Researcher: The target is LolA from Bacteroidota, a carrier protein that ferries lipoproteins to the outer membrane.

Its sequence is: MRKKQLILLLLIPASLCLNAQRDPRAEPYLQALSEQFNMEEGYLIRMNYIREDVMRGSSSEGEGRIWMKGTKYKMAVDEYVLHFDGEKLYSHNAEAEEVYISVPDPGDPAYLQAVPIRIIKACQQDFKYQLIGERPFRGKDRIEIQLYPLDPSGPYSMLKIFLNPQSLKLEAFLLKHKEGIEYTMLLEEIKGRQQLDEAMFRFNPEEYPNTDIIELID

The starting design, a 91-residue minibinder, is: MEGLTEEERKQLELEKLLRKLFADLGIYPLFLFPKESKKEFWAMVSKFLREIKKLIKAGEDPLVIMKKIRAFMKKMKKFMKEAEDREAASQ

What is the site like?

Modeller: It is mostly strands and loops, where the target's Tyr80, Tyr100 and Tyr183 lie among charged residues such as Arg51, Asp78 and Glu98. All structures here are computer models, and effects on binding are predicted by assessing their interfaces, with nothing measured. Each round mutates the template, meaning the best design so far.

Researcher: With p.Phe22Tyr in the binder's first helix, is binding tightened or loosened?

Modeller: Loosened, by the look of the prediction. Phe22 rests against the target's Ser102, Ile214, Glu215 and Leu216. Tyrosine adds only a hydroxyl, but the variant cannot be placed reliably, so contacts offer no explanation. Phe22 stays.

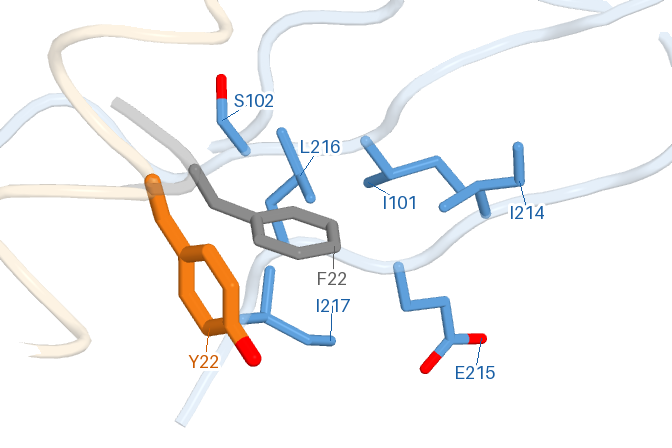
The p.Phe22Tyr mutation near target Ser102, Ile214 and Leu216, with the old side chain gray, the new one orange and target residues blue. These views use one predicted model apiece and draw its polar contacts as dashes; the text goes by what most predictions agree on, which may be fewer bonds.

Researcher: What happens to binding in the neighbouring p.Ala23Met variant?

Modeller: It is predicted to stay put. Alanine only grazes target Ser102, whereas methionine reaches target Pro104 and Ala114. Losses elsewhere, including the backbone hydrogen bond from binder Leu30 to target Tyr183, may offset that gain. The template is unchanged.

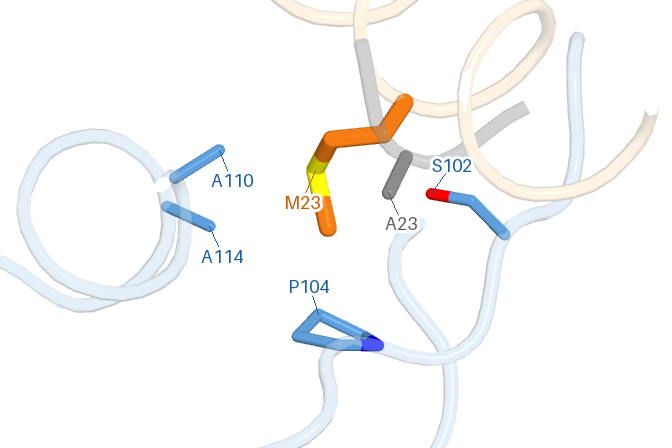
The p.Ala23Met mutation with target Ser102, Pro104 and Ala114.

Researcher: Does p.Asp85Ile, in the third helix, strengthen binding?

Modeller: No, predicted binding stays about the same. Aspartate forms a salt bridge with target Arg56, which isoleucine hardly reaches, suggesting that this bridge contributes little. Asp85 remains.

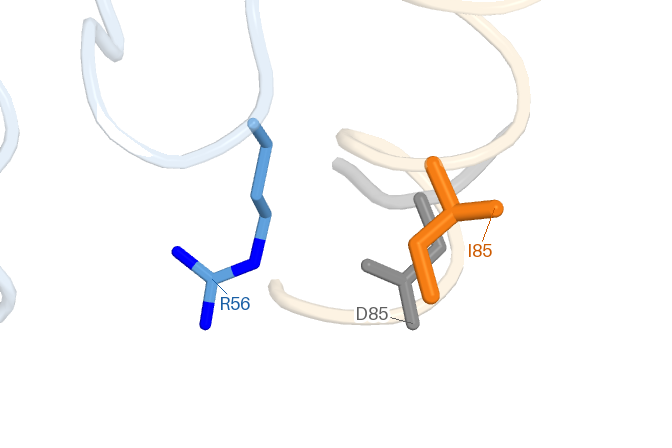
The p.Asp85Ile mutation beside target Arg56.

Researcher: Can you tell me whether p.Leu18Phe, in the first helix, improves or worsens binding?

Modeller: It is predicted to worsen it. Leu18 just brushes target Leu216. There may be no room for a ring, but the variant's modelled arrangement is too uncertain to tell. Leucine is kept.

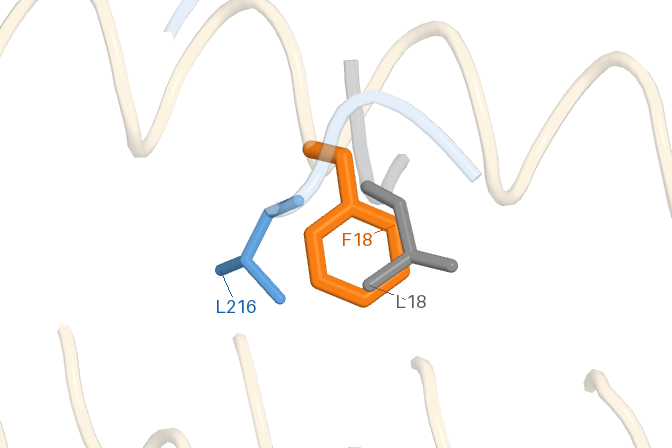
The p.Leu18Phe mutation beside target Leu216.

Researcher: With p.Lys38Ile in the second helix, is binding tightened or loosened?

Modeller: Seemingly neither, in the prediction. Isoleucine loses lysine's salt bridge to target Asp78 and backbone hydrogen bond to target Tyr80, but still leans on that tyrosine. New backbone hydrogen bonds from binder Phe31 and Leu32 to target Tyr183 may compensate. Lys38 stays.

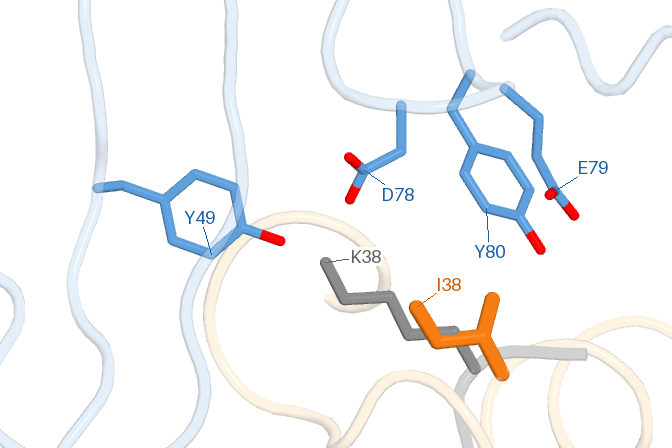
The p.Lys38Ile mutation with target Asp78 and Tyr80.

Researcher: What happens to binding with p.Pro29Leu, late in the first helix?

Modeller: Predicted binding goes up sharply. Both residues lie against target Tyr80. Binder Ile27 now reaches target Pro155 and binder Arg50 meets target Ile214, although binder Leu30 loses contact with target Tyr80 and its hydrogen bond to target Tyr183. Leucine supplies the backbone amide hydrogen that proline lacks, and a longer side chain, so the helix may settle better. This variant becomes the template.

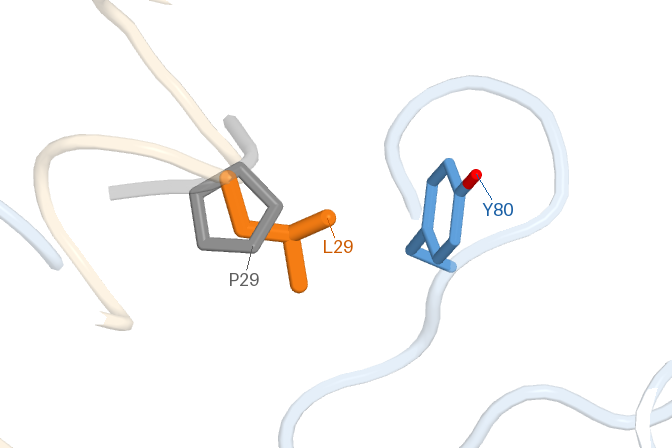
The p.Pro29Leu mutation beside target Tyr80.

Researcher: Does p.Lys38Arg strengthen the binding of this template?

Modeller: No, modelled binding gets weaker. Arginine forms salt bridges with target Asp78 and Glu79, but the backbone hydrogen bond to target Tyr80 goes, as does binder Lys35's packing against Asp78. The bulkier tip may disturb its neighbours more than the charge pairs repay. Lysine is retained.

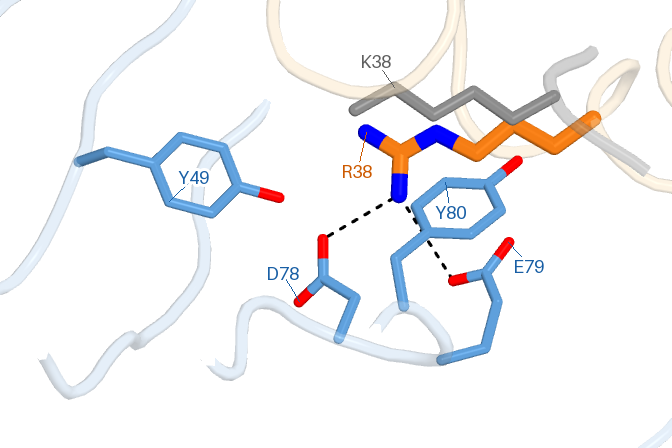
The p.Lys38Arg mutation with target Asp78, Glu79 and Tyr80.

Researcher: Can you tell me whether p.Arg19Val, in the first helix, improves or worsens binding?

Modeller: Worsens it, according to the prediction. Arginine lies along target Val103 and hydrogen-bonds to its backbone. Valine is short, has no side-chain donor and merely skims that loop, which probably explains the loss. Arg19 stays.

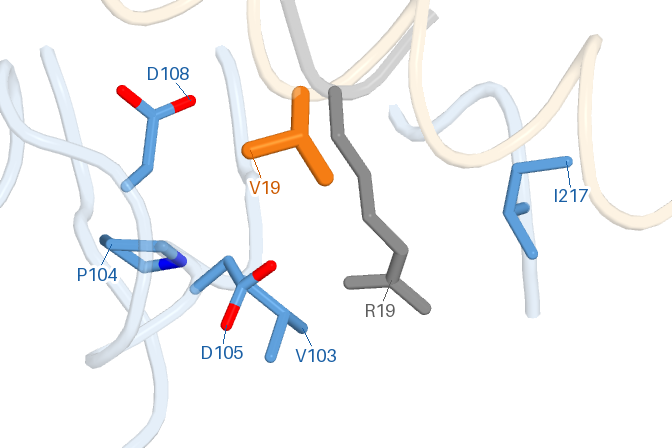
The p.Arg19Val mutation with target Val103, Pro104, Asp105 and Asp108.

Researcher: With p.Trp42Tyr in the second helix, is binding tightened or loosened?

Modeller: Greatly loosened, by the look of the model. Tryptophan nestles among the target's Tyr80, Ser91, Asn93, Glu98 and Tyr100, hydrogen-bonding to Glu98 and Tyr100. Tyrosine keeps much of the packing but loses Ser91 and the bond to Glu98, and other contacts along the binder's helix slip. The indole's size and hydrogen-bond geometry seem to suit this spot, and Trp42 is kept.

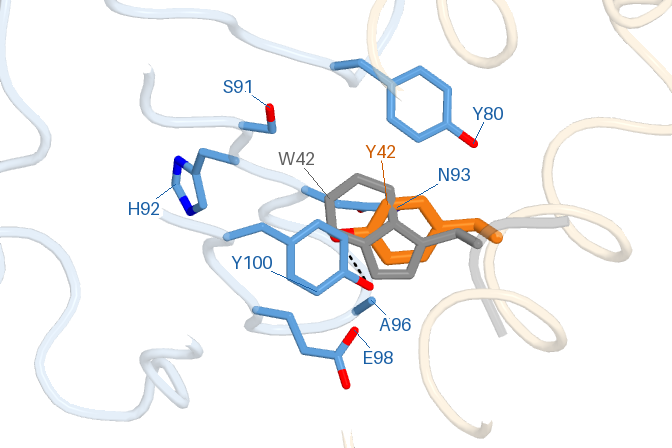
The p.Trp42Tyr mutation with target Tyr80, Ser91, Glu98 and Tyr100.

Researcher: What happens to binding with p.Arg50Asn, further along that helix?

Modeller: It is expected to stay put. Arginine makes salt bridges with target Glu98 and Asp212 and rests on target Ile214, while asparagine scarcely reaches them. The contacts do not explain why that costs so little. The template keeps Arg50.

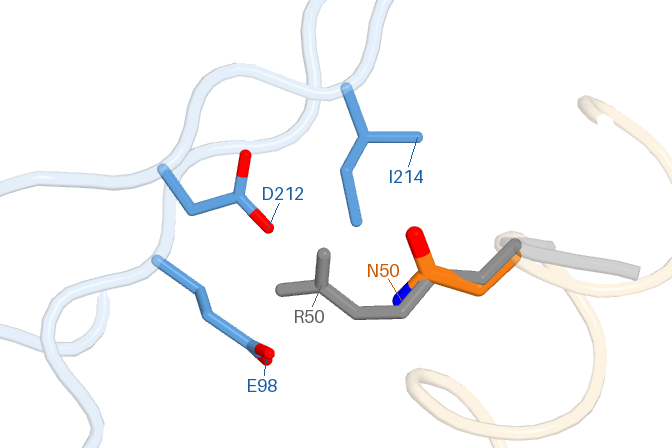
The p.Arg50Asn mutation with target Glu98, Asp212 and Ile214.

Researcher: Does p.Leu29Val strengthen binding?

Modeller: No, computed binding gets weaker. Valine still meets target Tyr80, but binder Ile27 leaves target Pro155 and binder Lys38 loses its backbone hydrogen bond to Tyr80. Valine, like proline, is more compact than leucine and less suited to a helix, which could account for both results. Leu29 stays.

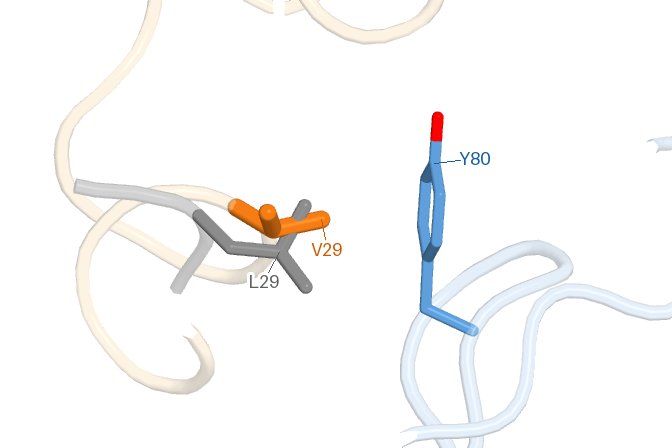
The p.Leu29Val mutation beside target Tyr80.

Researcher: Can you tell me whether p.Phe22Asp improves or worsens binding?

Modeller: Neither; the prediction looks neutral. Aspartate gives up target Leu216 but meets target Ile217 and hydrogen-bonds to the target's Tyr100 and Val103 backbone. Meanwhile binder Arg19 loses Val103, and binder Leu21 and Leu49 take up Leu216. The exchanges appear to balance, and Phe22 remains.

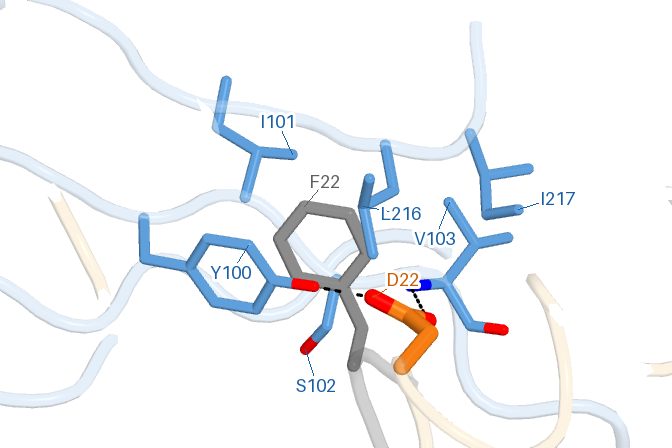
The p.Phe22Asp mutation with target Tyr100, Val103, Leu216 and Ile217.

Researcher: With p.Lys38Trp, is binding tightened or loosened?

Modeller: Loosened, as modelled. The ring covers target Val77 and Tyr80, but the backbone hydrogen bond to Tyr80 disappears, and binder Ile27, Leu29 and Lys35 all lose packing. With isoleucine tolerated earlier and arginine unfavourable, the trouble may be side chains larger than lysine. The template is unchanged.

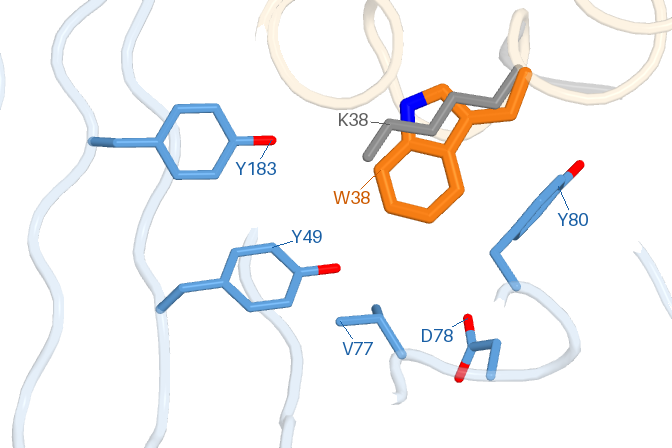
The p.Lys38Trp mutation with target Val77, Asp78 and Tyr80.

Researcher: What happens to binding with p.Glu84Arg, in the third helix?

Modeller: It is predicted to go up. Glutamate pairs with target Arg51 but sits near the like-charged target Asp53. Arginine instead forms a salt bridge with Asp53, lies against target Ile181 and hydrogen-bonds to the backbone of target Glu179. It is close to the target's positive Arg51 and Arg56, but binder Glu87 takes over the bridge to Arg51, which may soften that cost. This mutation joins Leu29 in the template.

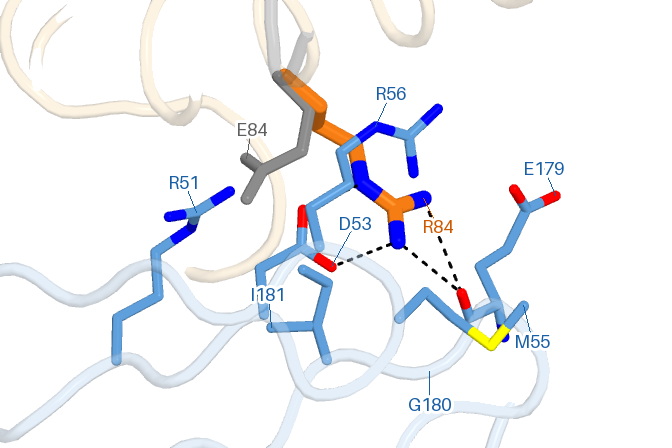
The p.Glu84Arg mutation with target Arg51, Asp53, Arg56, Glu179 and Ile181.

Researcher: Does p.Phe22Met strengthen binding?

Modeller: No, predicted binding stays about the same. Methionine keeps target Ser102 and lets go of target Leu216. Together with the aspartate result, this suggests that the ring is dispensable, though it leaves tyrosine's result unexplained. Phe22 is retained.

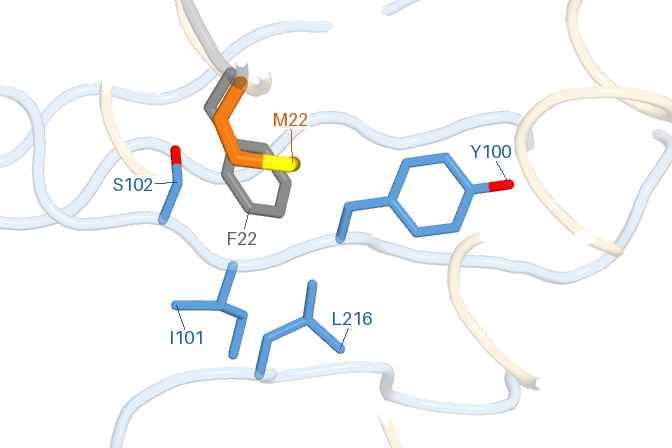
The p.Phe22Met mutation with target Ser102 and Leu216.

Researcher: Can you tell me whether p.Leu30Met, at the end of the first helix, improves or worsens binding?

Modeller: Neither; it looks neutral in the model. Both side chains sit against target Val77 and Leu82, so this nonpolar patch seems to accept either. Leu30 stays.

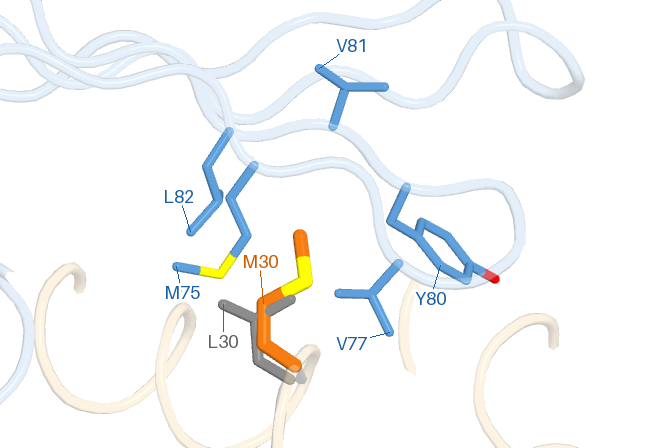
The p.Leu30Met mutation with target Val77 and Leu82.

Researcher: With p.Phe33Glu, in the loop after that helix, is binding tightened or loosened?

Modeller: Seemingly neither, as computed. Phenylalanine has only glancing contact with target Arg51. Glutamate settles against Arg51 and target Ser60 but approaches the negative target Asp78, and binder Pro34 loses Arg51. These effects may cancel, and Phe33 is kept.

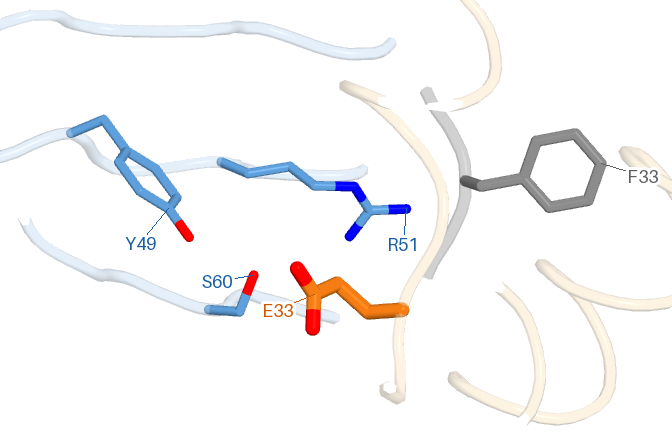
The p.Phe33Glu mutation with target Tyr49, Arg51 and Ser60, the old binder overlaid on the new pose.

Researcher: What happens to binding with p.Phe31Ile, in the same loop?

Modeller: It likely goes up, going by the prediction. Phenylalanine contacts the target's Ala114, Leu175 and Tyr183. Isoleucine keeps Tyr183, meets target Tyr156 and gains a backbone hydrogen bond to target Arg51. Binder Leu32 also reaches target Glu179, though binder Leu30 loses target Leu82. The smaller, branched side chain may let the loop fit more closely. The mutation is carried forward.

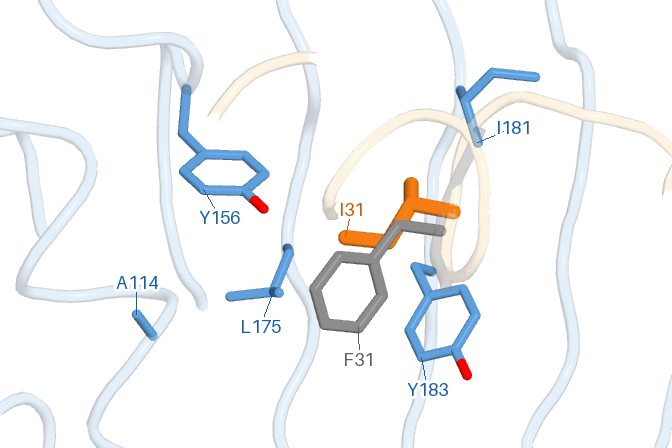
The p.Phe31Ile mutation with target Ala114, Tyr156, Leu175 and Tyr183.

Researcher: Which design ranks best overall?

Modeller: The one combining p.Pro29Leu, p.Phe31Ile and p.Glu84Arg. Its predicted binding is far better than the starting design's, and its interface is modelled with confidence.

Its sequence is: MEGLTEEERKQLELEKLLRKLFADLGIYLLILFPKESKKEFWAMVSKFLREIKKLIKAGEDPLVIMKKIRAFMKKMKKFMKEARDREAASQ

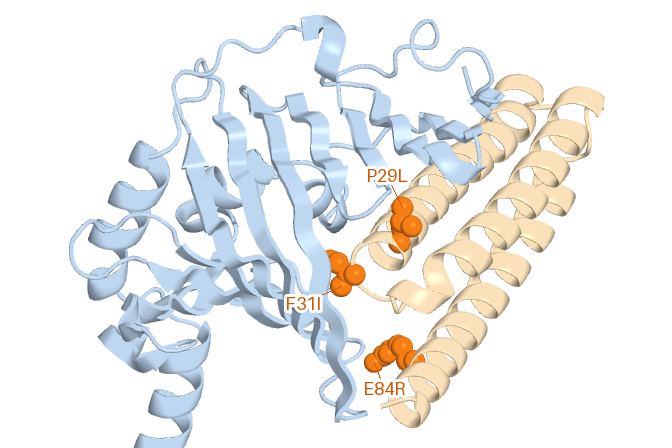
The whole final complex, with the target pale blue, the binder pale orange and the side chains that differ from the start as orange spheres.

Researcher: So what does this target want from a binder?

Modeller: The predictions favour tryptophan at binder position 42, set among the target's Tyr80, Glu98 and Tyr100, and helix-friendly leucine at 29, against target Tyr80. They favour isoleucine over phenylalanine at 31, beside target Tyr156 and Tyr183. They also favour long, hydrogen-bonding arginines at 19, reaching the backbone of target Val103, and at 84, pairing with target Asp53 and Glu179.

On the binder, they argue against tyrosine at 42 or 22, proline or valine at 29, valine at 19, phenylalanine at 18, and bulky arginine or tryptophan at 38. Positions 23, 30, 33, 50 and 85 tolerate the replacements tried, and 22 accepts aspartate or methionine. A salt bridge alone is a poor guide: losing those at 50 or 85 leaves predicted binding about the same, while arginine at 38 adds bridges and still fares worse.